Point mutations in a minibinder against a Brassicaceae cystatin domain-containing protein

The target is a cystatin domain-containing protein from Brassicaceae, possibly represented here by a single domain.

Target sequence: MPSPIGSDVPPSPKREKVEETTSDDSDDDYYEQLEFFNQEMRKGGGYEIDFSKFRNCFDWQSLDLDDIEMADENRDLMAMLSNRALAKLNDENGTSLELGKILRANFHPSAGSTYYISFEVNDPSDGNQTKPYQAVVFHHFAGNVRVRSCNPKPPSS

Starting binder sequence: EDFYNADKFSDEELEEIFKRFLKYYKKYAKEADYMEADDLKEMIEFGEFYLRVADEKGMDPPKETRKNIKILKKALKKR

Modelled complex:
């Protein structure tokens, strides 16, 4: 049986154009990476991150909602945080939006963790229509929750 | 809201909370100009909680803790 795996080419970027090699991990390189990271984050708002673009992700991570051991715990936490955000939004607007599916979440450390959560919402007062929403929620080490924002997802470009 | 009540925590829990905070606090002072205002506020609140607990328990916080709180406050004022 043929083996389709060719491994006679080691993993190497073959773009050996002439370039200045700097092995300096100075503050300038750090701040250049930080600036690039923040520019990209502003485009996606923290909800959709292509982590492969960055040499340094500044401790941001995606939450693995399908992890073999942790999926139930991770999804339950995201549901709790998203329900807190929806409760605040419903109170402010006099609505009754209900949480649907959790779609994805990214987070970074803080005095706990700050979560950027993408989820679906069902609106019982509008034919139970499903709509994408997103929220930023701070979850303190002590278990306290502070909702920073909860909004419909903006239209995609 | 009483996020920062030391009586809610055992001494072991406080030690772990402060250990994680100190690891990240230096980082955030360095990155302060890029942080969202709410992140700055939360880190300042936590730093002041740490200083309060340290005072109540007669502990000496690292010297740079007060300096780092100042850096975060200065960054917040720019917002």
């Amino acid at each position: 049986m043929p083996s389709p795996i060719g491994s006679d080419v080691p993993p190497s970027p073959k773009r050996e154009k002439v370039e200045e090699t700097t092995s300096d991990d100075s503050d300038d390189d750090y701040y250049e990476q930080l600036e690039f990271f923040n520019q990209e984050m502003r485009k996606g708002g923290g909800y959709e991150i292509d982590f492969s673009k960055f040499r340094n992700c500044f401790d941001w991570q995606s939450l693995d909602l399908d992890d073999i051991e942790m999926a139930d715990e991770n999804r339950d936490l995201m549901a709790m945080l998203s329900n807190r955000a929806l409760a605040k939004l419903n109170d402010e607007n006099g609505t009754s939006l209900e949480l649907g599916k959790i779609l994805r979440a990214n987070f970074h450390p803080s005095a706990g963790s700050t979560y950027y959560i993408s989820f679906e919402v069902n609106d019982p007062s509008d034919g139970n229509q499903t709509k994408p929403y997103q929220a930023v929620v701070f979850h303190h080490f002590a278990g306290n929750v502070r909702v920073r924002s909860c909004n419909p997802k903006p239209p995609s470009s | 809201e009483d996020f920062y009540n030391a009586d809610k925590f055992s001494d072991e829990e406080l030690e772990e909370i402060f250990k994680r905070f100190l690891k990240y606090y230096k980082k955030y002072a360095k990155e302060a100009d890029y942080m969202e205002a709410d992140d700055l506020k939360e880190m300042i609140e936590f730093g002041e909680f740490y200083l309060r607990v340290a005072d109540e328990k007669g502990m000496d916080p690292p010297k740079e803790t007060r300096k780092n709180i100042k850096i975060l406050k200065k960054a917040l004022k720019k917002r």

All structures are computed, and each effect comes from comparing predicted interfaces, with nothing measured in the laboratory.

(1) The first variant carries Y25L and P62A on the binder; predicted affinity increases relative to the starting design. Neither position 25, in the first helix, nor position 62, in a loop, keeps a persistent contact with the target before or after the change. Elsewhere, binder Tyr34 now meets target Tyr31, binder Glu42 meets target Arg146, and binder Met43 meets target Ala111. Binder Phe3 loses target Phe138, and binder Lys30 loses target Tyr30 and Tyr31. Any benefit is probably indirect, perhaps through the way the binder's helices settle together, and cannot be assigned to either mutation alone. Both are carried forward, and this variant becomes the current lead.

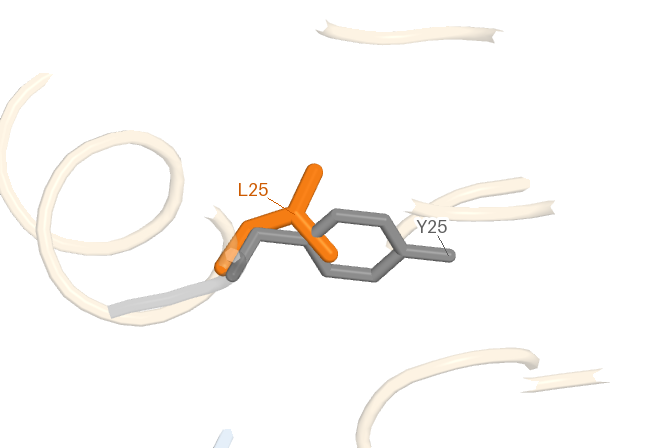
Close-up of Y25L, with the old side chain in gray and the new one in orange; target residues, blue in these close-ups, are too distant to be drawn here. The close-ups each come from a single predicted structure, whose polar contacts are dashed; the text follows the consensus of the predictions, so the two can differ.

(2) K27R with E31N is likely an improvement on the current lead. Both positions lie in the binder's first helix. Arg27 keeps the salt bridge that lysine makes with target Asp59 and also rests against that residue, as its broad, flat guanidinium group allows. Asn31 keeps the glutamate's hydrogen bond to target Tyr30 and its contact with target Leu34, while fitting more closely against Tyr30. Binder Tyr28, Lys30 and Tyr34 add contacts with target Ser110, Tyr30 and Asn38, respectively. Removing a negative charge near an acidic part of the target may help, although the two mutations are not separated here. Both join the current lead.

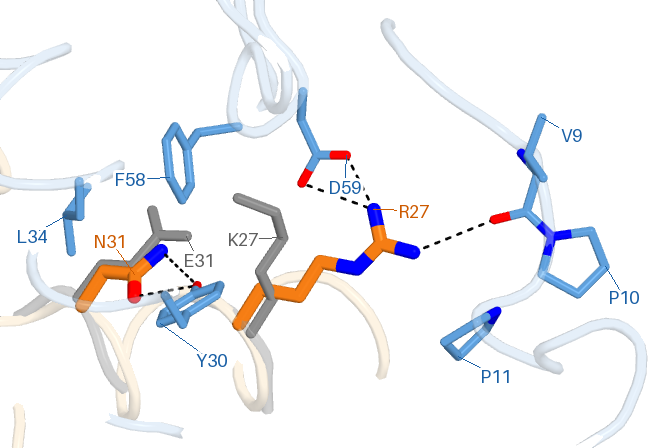
Close-up of K27R and E31N, with the old binder laid onto the new pose, among target residues including Tyr30, Leu34, Phe58 and Asp59.

(3) For D2S, the prediction is that binding stays about level with the current lead. Asp2, in the binder's N-terminal loop, only grazes target Asn144, and serine has no lasting partner. Binder Tyr4 gains a contact with target His140, while binder Tyr34 loses one with target Asn38. So peripheral a side chain appears to contribute little, and the mutation is not kept.

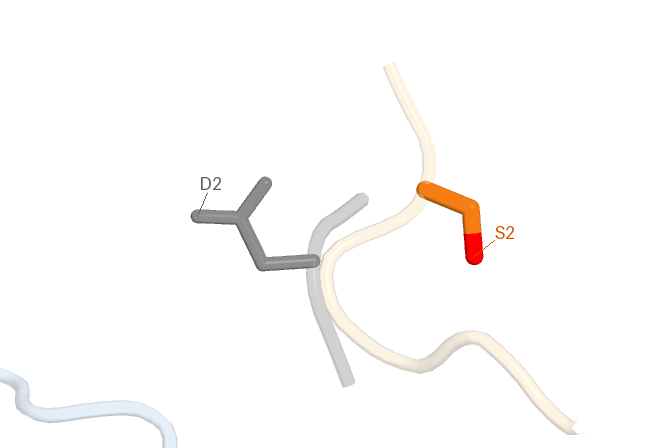
Close-up of D2S, with the old binder laid onto the new pose and no target residue near enough to be drawn.

(4) In a word, the predicted effect of N31Q is neutral. Glutamine offers the same amide as asparagine on a side chain longer by a methylene group. It preserves the hydrogen bond to target Tyr30 and the contact with target Leu34, and trades close packing against Tyr30 for a contact with target Phe58. The exchange appears to be even, and the current lead keeps Asn31.

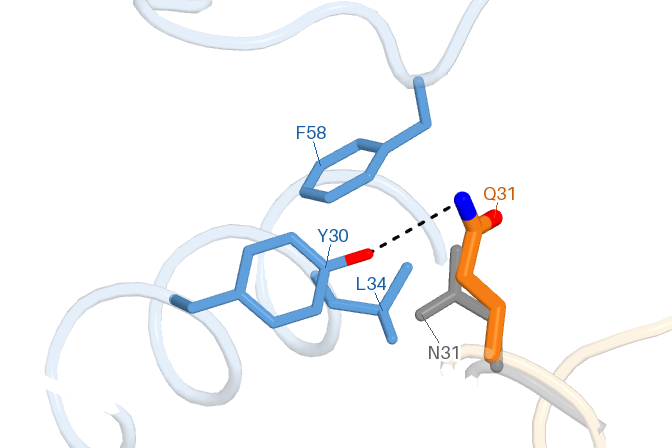
Close-up of N31Q with target Tyr30, Leu34 and Phe58.

(5) F9Y with F46Y likely disfavors complex formation compared with the current lead. Each mutation adds a hydroxyl to an aromatic ring. In the binder's N-terminal loop, Tyr9 stays against target Ala142 and gains a hydrogen bond to its backbone. In the second helix, Tyr46 keeps target Ala111 but exchanges target Phe141 for His140. Binder Tyr4 also picks up His140, whereas binder Tyr34 loses target Glu35 and Asn38. A hydroxyl at position 46 may be poorly suited to the nonpolar surface around Phe141, but either mutation could be responsible. The new hydrogen bond does not rescue the pair, and both are dropped.

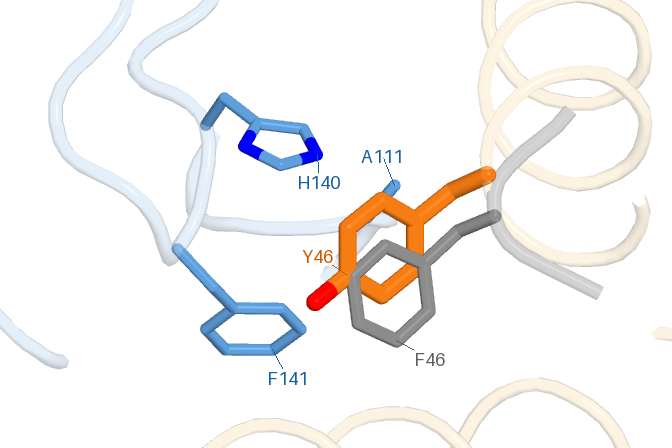
Close-up of F46Y with target Ala111, His140 and Phe141.

(6) Modelled affinity following R27E turns out lower than that of the current lead. The charge reversal removes the salt bridge and packing with target Asp59, leaving Glu27 only a glancing contact with target Tyr30. Binder Tyr34 again loses target Glu35 and Asn38, although binder Tyr24 gains target Phe141. The simplest inference is that Asp59 favors a positive partner and repels another carboxylate. Arg27 stays.

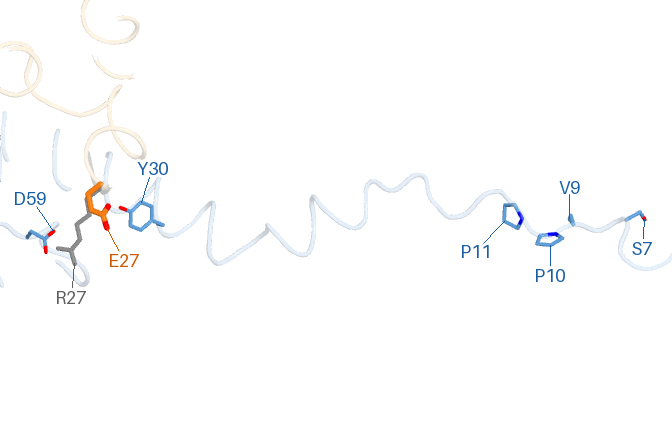
Close-up of R27E with target residues including Tyr30 and Asp59.

(7) The next variant carries F21N on the binder; predicted affinity increases relative to the current lead. Phe21, in the first helix, makes only marginal contact with target Phe141. The smaller, polar asparagine lies lightly against Phe141 and the target loop of Ser110, Ala111 and Gly112, and the binder adjusts its position on the target. Binder Phe3 regains target Phe138, and binder Tyr4 settles against target His140 and Phe141. In exchange, binder Asp39 loses its hydrogen bonds to target His108 and Thr114, and binder Met43 loses target Ala111. Because Asn21 itself engages so lightly, the gain plausibly comes from removing a bulky ring and letting its neighbors seat better. F21N is carried into the current lead.

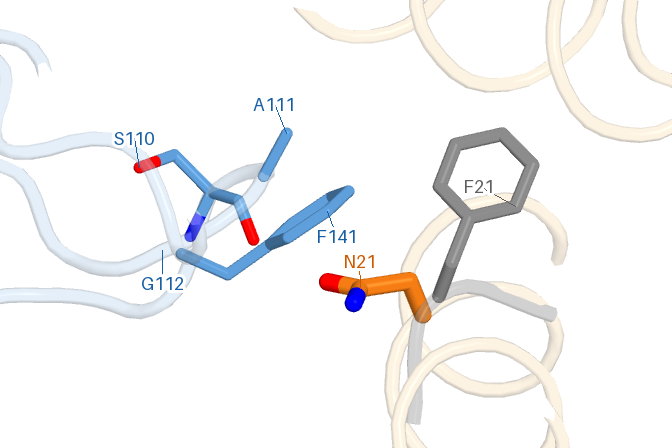
Close-up of F21N with target Ser110, Ala111, Gly112 and Phe141.

(8) Y24L is likely a wash against the current lead. Tyr24, in the binder's first helix, lies against target Asp59 and Pro109. Leucine keeps Pro109, gives up Asp59 and gains target Ser110. This suggests that a nonpolar surface against the proline is sufficient, with no need for the ring or its hydroxyl. The current lead retains Tyr24.

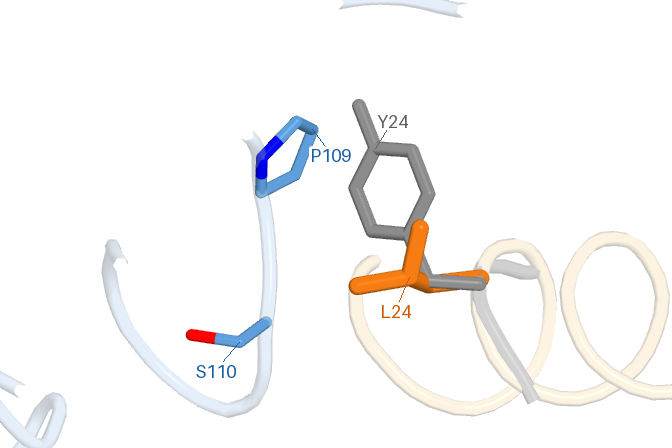
Close-up of Y24L, with the old binder laid onto the new pose, beside target Pro109 and Ser110.

(9) For N21D with R27H, the prediction is that binding falls far below that of the current lead. Asp21 presses more closely than asparagine against target Ala111 and Phe141, placing a negative charge on a nonpolar patch. His27, shorter than arginine and mostly uncharged, forms a hydrogen bond to target Tyr30 but loses the salt bridge with target Asp59. Binder Arg20 loses its hydrogen bond to the backbone of target Ser110, and binder Tyr4 loses both its hydrogen bond to target His140 and its contact with Phe141. New nonpolar contacts from binder Arg20 and Phe46 do not compensate. The lost salt bridge echoes variant 6, and burying a carboxylate may add to the cost, but the shares are unknown. Neither mutation is kept.

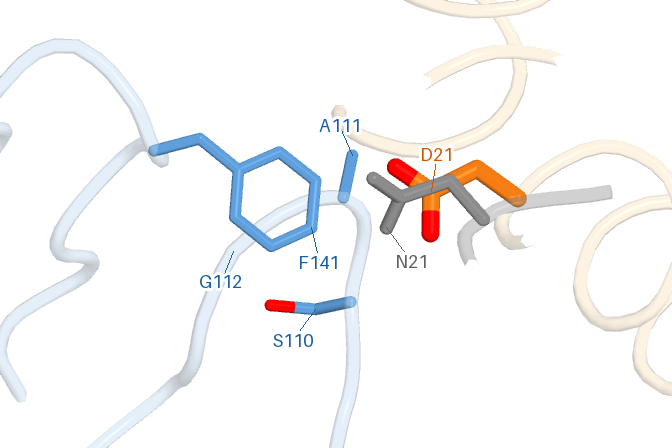
Close-up of N21D with target Ser110, Ala111, Gly112 and Phe141.

(10) Summed up briefly, N31H with M43L is predicted to be much worse than the current lead. His31 keeps the hydrogen bond to target Tyr30 and the contact with target Leu34, and reaches target Phe58, much as glutamine does in variant 4. In the binder's second helix, Leu43 keeps the methionine's contact with target Ser110 and adds Ala111. Binder Asp39 recovers its hydrogen bonds to target His108 and Thr114, while binder Phe3 loses target Phe138. These contacts do not explain so large a drop. A rigid ring or a branched side chain may fit less comfortably than the residue it replaces, but neither is tested alone. Both are discarded.

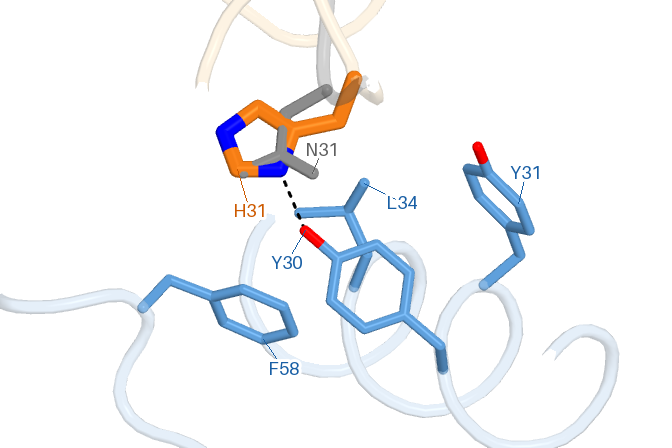
Close-up of N31H with target Tyr30, Tyr31, Leu34 and Phe58.

(11) D38G likely disfavors complex formation relative to the current lead. Asp38, in the binder's second helix, lies against target Arg148 and forms a salt bridge with it. Glycine can offer that arginine only a backbone hydrogen bond, and it also tends to destabilize helices. Binder Asp39 again bonds to target His108 and Thr114, without making up the difference. The aspartate probably matters for its charge pairing, its support of the helix, or both, and it is retained.

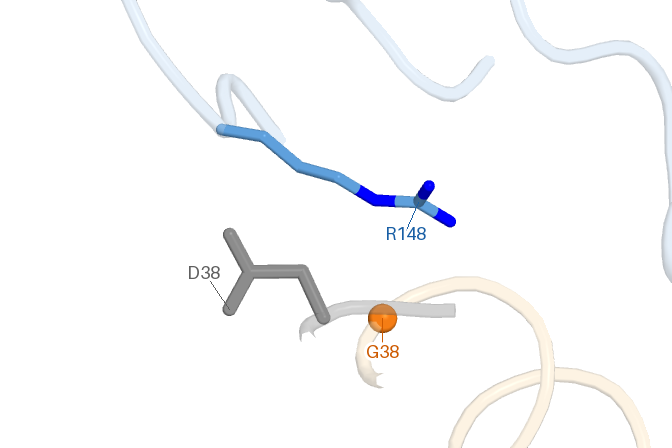
Close-up of D38G with target Arg148.

(12) Computed affinity following Y4H turns out essentially unchanged from the current lead. In the binder's N-terminal loop, histidine reproduces the tyrosine's hydrogen bond to target His140 and its packing against His140 and Phe141. The backbone of binder Glu1 also gains a hydrogen bond to target Arg146. Either ring, being flat and able to form hydrogen bonds, seems to serve this site. Tyr4 remains in the current lead.

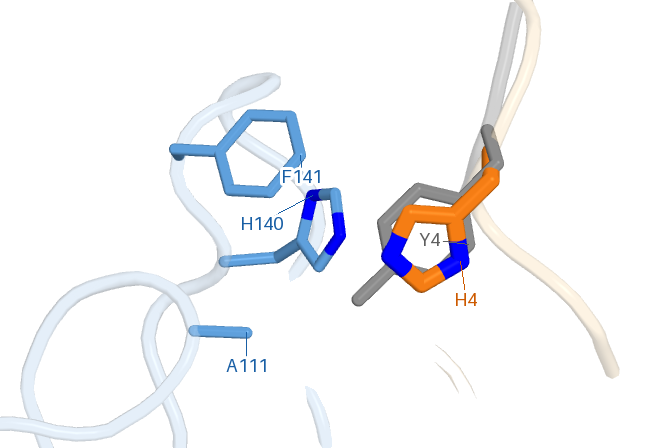
Close-up of Y4H with target Ala111, His140 and Phe141.

(13) This variant carries I17Q and Y24M on the binder; predicted affinity decreases sharply relative to the current lead. Gln17, in the first helix, still contacts target Phe141, but presents a polar amide where isoleucine presents hydrocarbon. Met24 touches target Pro109 and Ser110 and no longer reaches Asp59. Binder Arg20 loses its hydrogen bond to the Ser110 backbone, and binder Tyr34 loses target Glu35 and Asn38. Gains elsewhere, including a hydrogen bond from the backbone of binder Phe3 to target Asn144, do not offset this. Since leucine at position 24 makes the same contacts as methionine without penalty in variant 8, I17Q is the likelier cause, although it is not isolated. Both mutations are dropped.

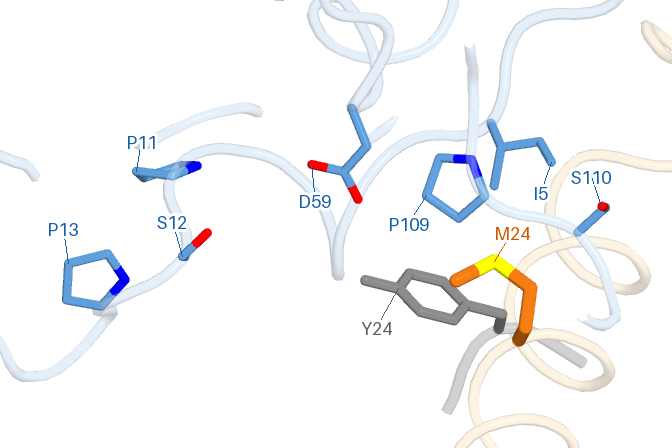
Close-up of Y24M with target residues including Asp59, Pro109 and Ser110.

(14) F46L is likely a setback from the current lead. Leucine keeps the phenylalanine's contact with target Phe141 and adds target Ala111, so no partner is lost. The difference may lie in the quality of the packing, since leucine is smaller and cannot make a ring-to-ring contact. Together with variant 5, this suggests a preference for an aromatic ring without a polar substituent. Binder Phe46 stays.

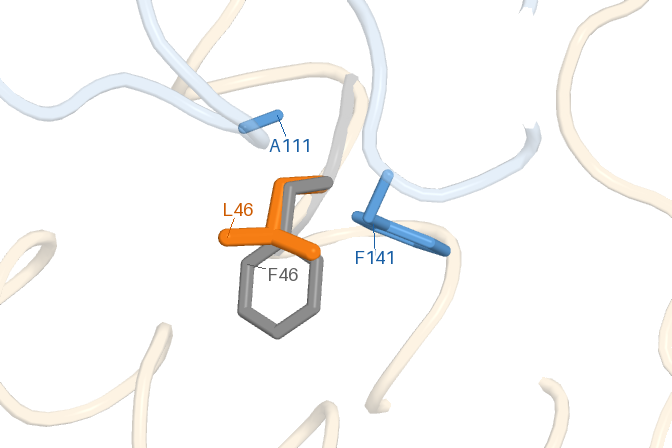
Close-up of F46L with target Ala111 and Phe141.

(15) For I17L, the prediction is that binding goes down from the current lead. Both isomers rest against target Phe141, and the contacts give no explanation for the loss. With size and hydrophobicity nearly equal, shape is the likely factor: isoleucine branches closer to the backbone and may fit better against the target ring or within the binder itself. The mutation is not kept.

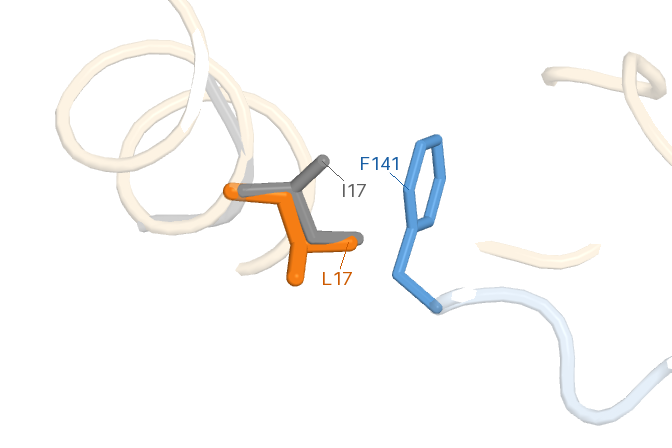
Close-up of I17L with target Phe141.

(16) In a word, N31Q, now placed in a binder that contains Asn21, is predicted to be neutral against the current lead. Gln31 keeps the hydrogen bond to target Tyr30 and the contact with target Leu34, and again reaches target Phe58. Target Arg42 also gains a hydrogen bond from the backbone of binder Tyr34 and a salt bridge with binder Glu36. These additions bring no clear benefit, perhaps because exposed polar contacts compete with water. Asn31 is retained.

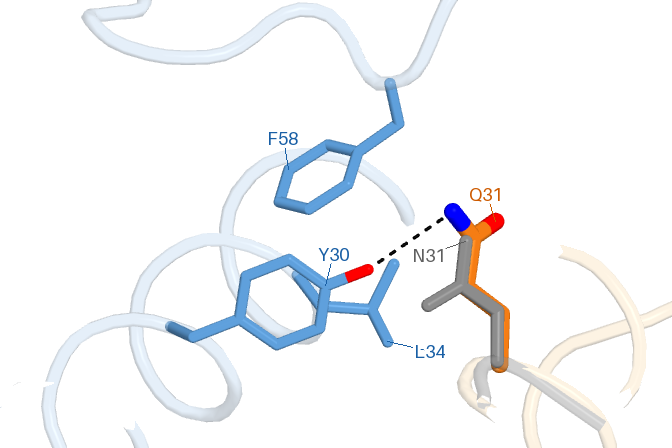
Close-up of N31Q with target Tyr30, Leu34 and Phe58.

(17) I17M likely disfavors complex formation compared with the current lead. Methionine maintains the contact with target Phe141, but binder Tyr4 and Phe9 both lose theirs with that ring. Binder Asn21 and Phe46 gain target Ala111, and binder Asn31 gains target Tyr30. The longer, more flexible side chain may disturb the cluster around Phe141. Read with variants 13 and 15, the result suggests that position 17 needs the compact, branched shape of isoleucine as well as its nonpolar character. Ile17 stays.

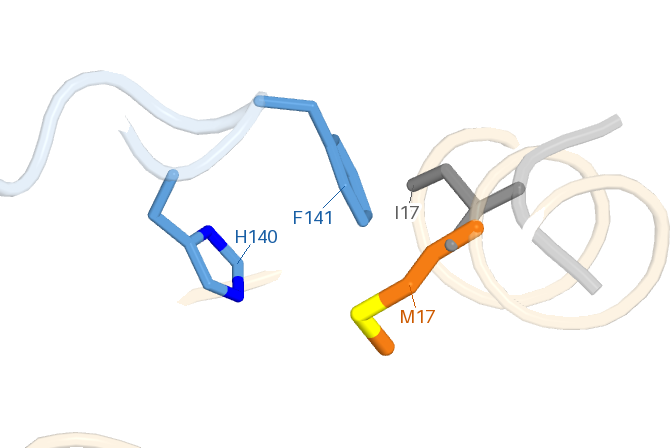
Close-up of I17M with target His140 and Phe141.

(18) Modelled affinity following R27K with E45D turns out about the same as that of the current lead. Lys27 preserves both the salt bridge and the packing with target Asp59. In the binder's second helix, the shorter Asp45 no longer reaches target Arg146, with which glutamate forms a salt bridge. Binder Glu42 loses its salt bridge with target Arg148, binder Phe3 loses target Phe138, and binder Asp39 regains target His108 and Thr114. Unless the two mutations offset each other, either positive residue serves at position 27 and the Glu45 salt bridge is dispensable. Neither is adopted.

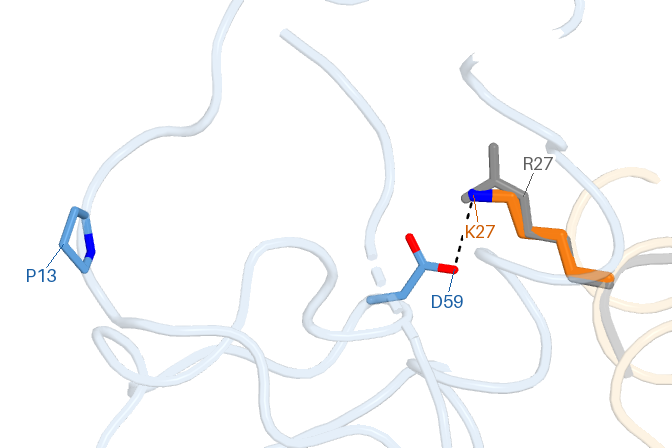
Close-up of R27K with target Pro13 and Asp59.

(19) This variant carries Y34L and F46Y on the binder; predicted affinity decreases greatly relative to the current lead. Binder Tyr34, in the first helix, spans Leu34, Glu35 and Asn38 on a target helix, whereas its leucine replacement reaches only target Leu34. Binder Tyr46 touches target Ala111 and, as in variant 5, loses Phe141. The binder moves on the target, losing the hydrogen bonds from its Tyr4 to target His140 and from its Arg20 to the backbone of target Ser110 and Gly112. The backbone of binder Asp2 gains a hydrogen bond to target Asn144. Weakening separate parts of the interface at once plausibly accounts for the large drop, though the blame cannot be divided. Both mutations are dropped.

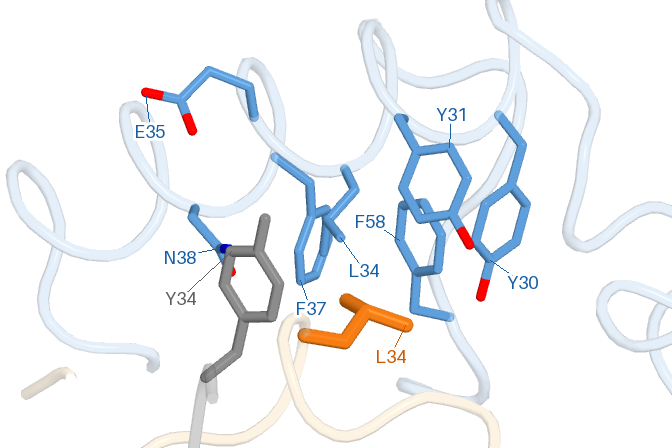
Close-up of Y34L with target residues including Tyr31, Leu34, Glu35 and Asn38.

The best design overall is variant 7, which carries F21N, Y25L, K27R, E31N and P62A. It is predicted to bind far better than the starting design, and its interface is modelled with confidence.

Final binder sequence: EDFYNADKFSDEELEEIFKRNLKYLKRYAKNADYMEADDLKEMIEFGEFYLRVADEKGMDPAKETRKNIKILKKALKKR

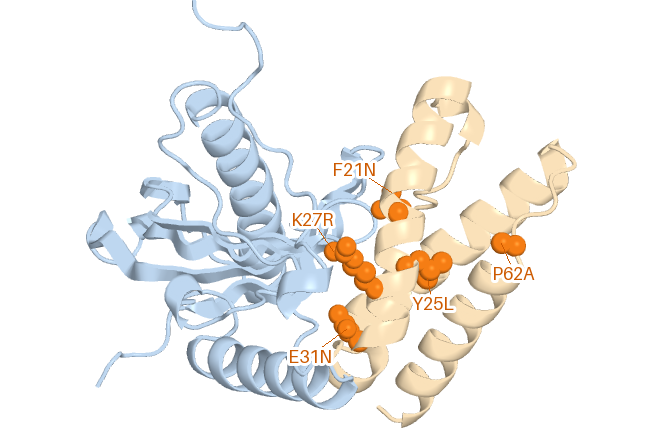
The whole final complex, with the target in pale blue, the binder in pale orange and the side chains that differ from the start as orange spheres.

The predictions favor a binder that surrounds target Phe141 with closely fitted, largely nonpolar side chains. Isoleucine at binder position 17 and phenylalanine at 46 are preferred even over conservative replacements. They are joined by binder Phe9 and by a hydrogen-bonding ring, tyrosine or histidine, at position 4, while binder Phe3 covers target Phe138 and His140. Beside the target loop from Pro109 to Gly112, the small, neutral asparagine is favored over phenylalanine at binder position 21, and either tyrosine or leucine serves at 24. Binder Arg20 forms hydrogen bonds to the backbone of this loop, and losing such a bond accompanies several of the largest predicted drops.

Around that center, the predictions favor complementary charges: arginine or lysine at binder position 27 for target Asp59, and aspartate at 38 for target Arg148. Binder Asp39 and Glu42 extend the acidic surface, while Glu45 appears less important. Against the target helix bearing Tyr30 and Leu34, either asparagine or glutamine suits binder position 31, and tyrosine at 34 gives broad coverage.

The predictions argue against a negative charge at binder position 27, glycine at 38, leucine or methionine at 17, and leucine at 46. Asp21, His27, His31, Leu43, Gln17, Met24, Tyr9, Leu34 and Tyr46 on the binder also warrant caution, although each appears only in an unfavorable pair. Added contacts alone are a poor guide for this target, since several variants gain them with no predicted benefit.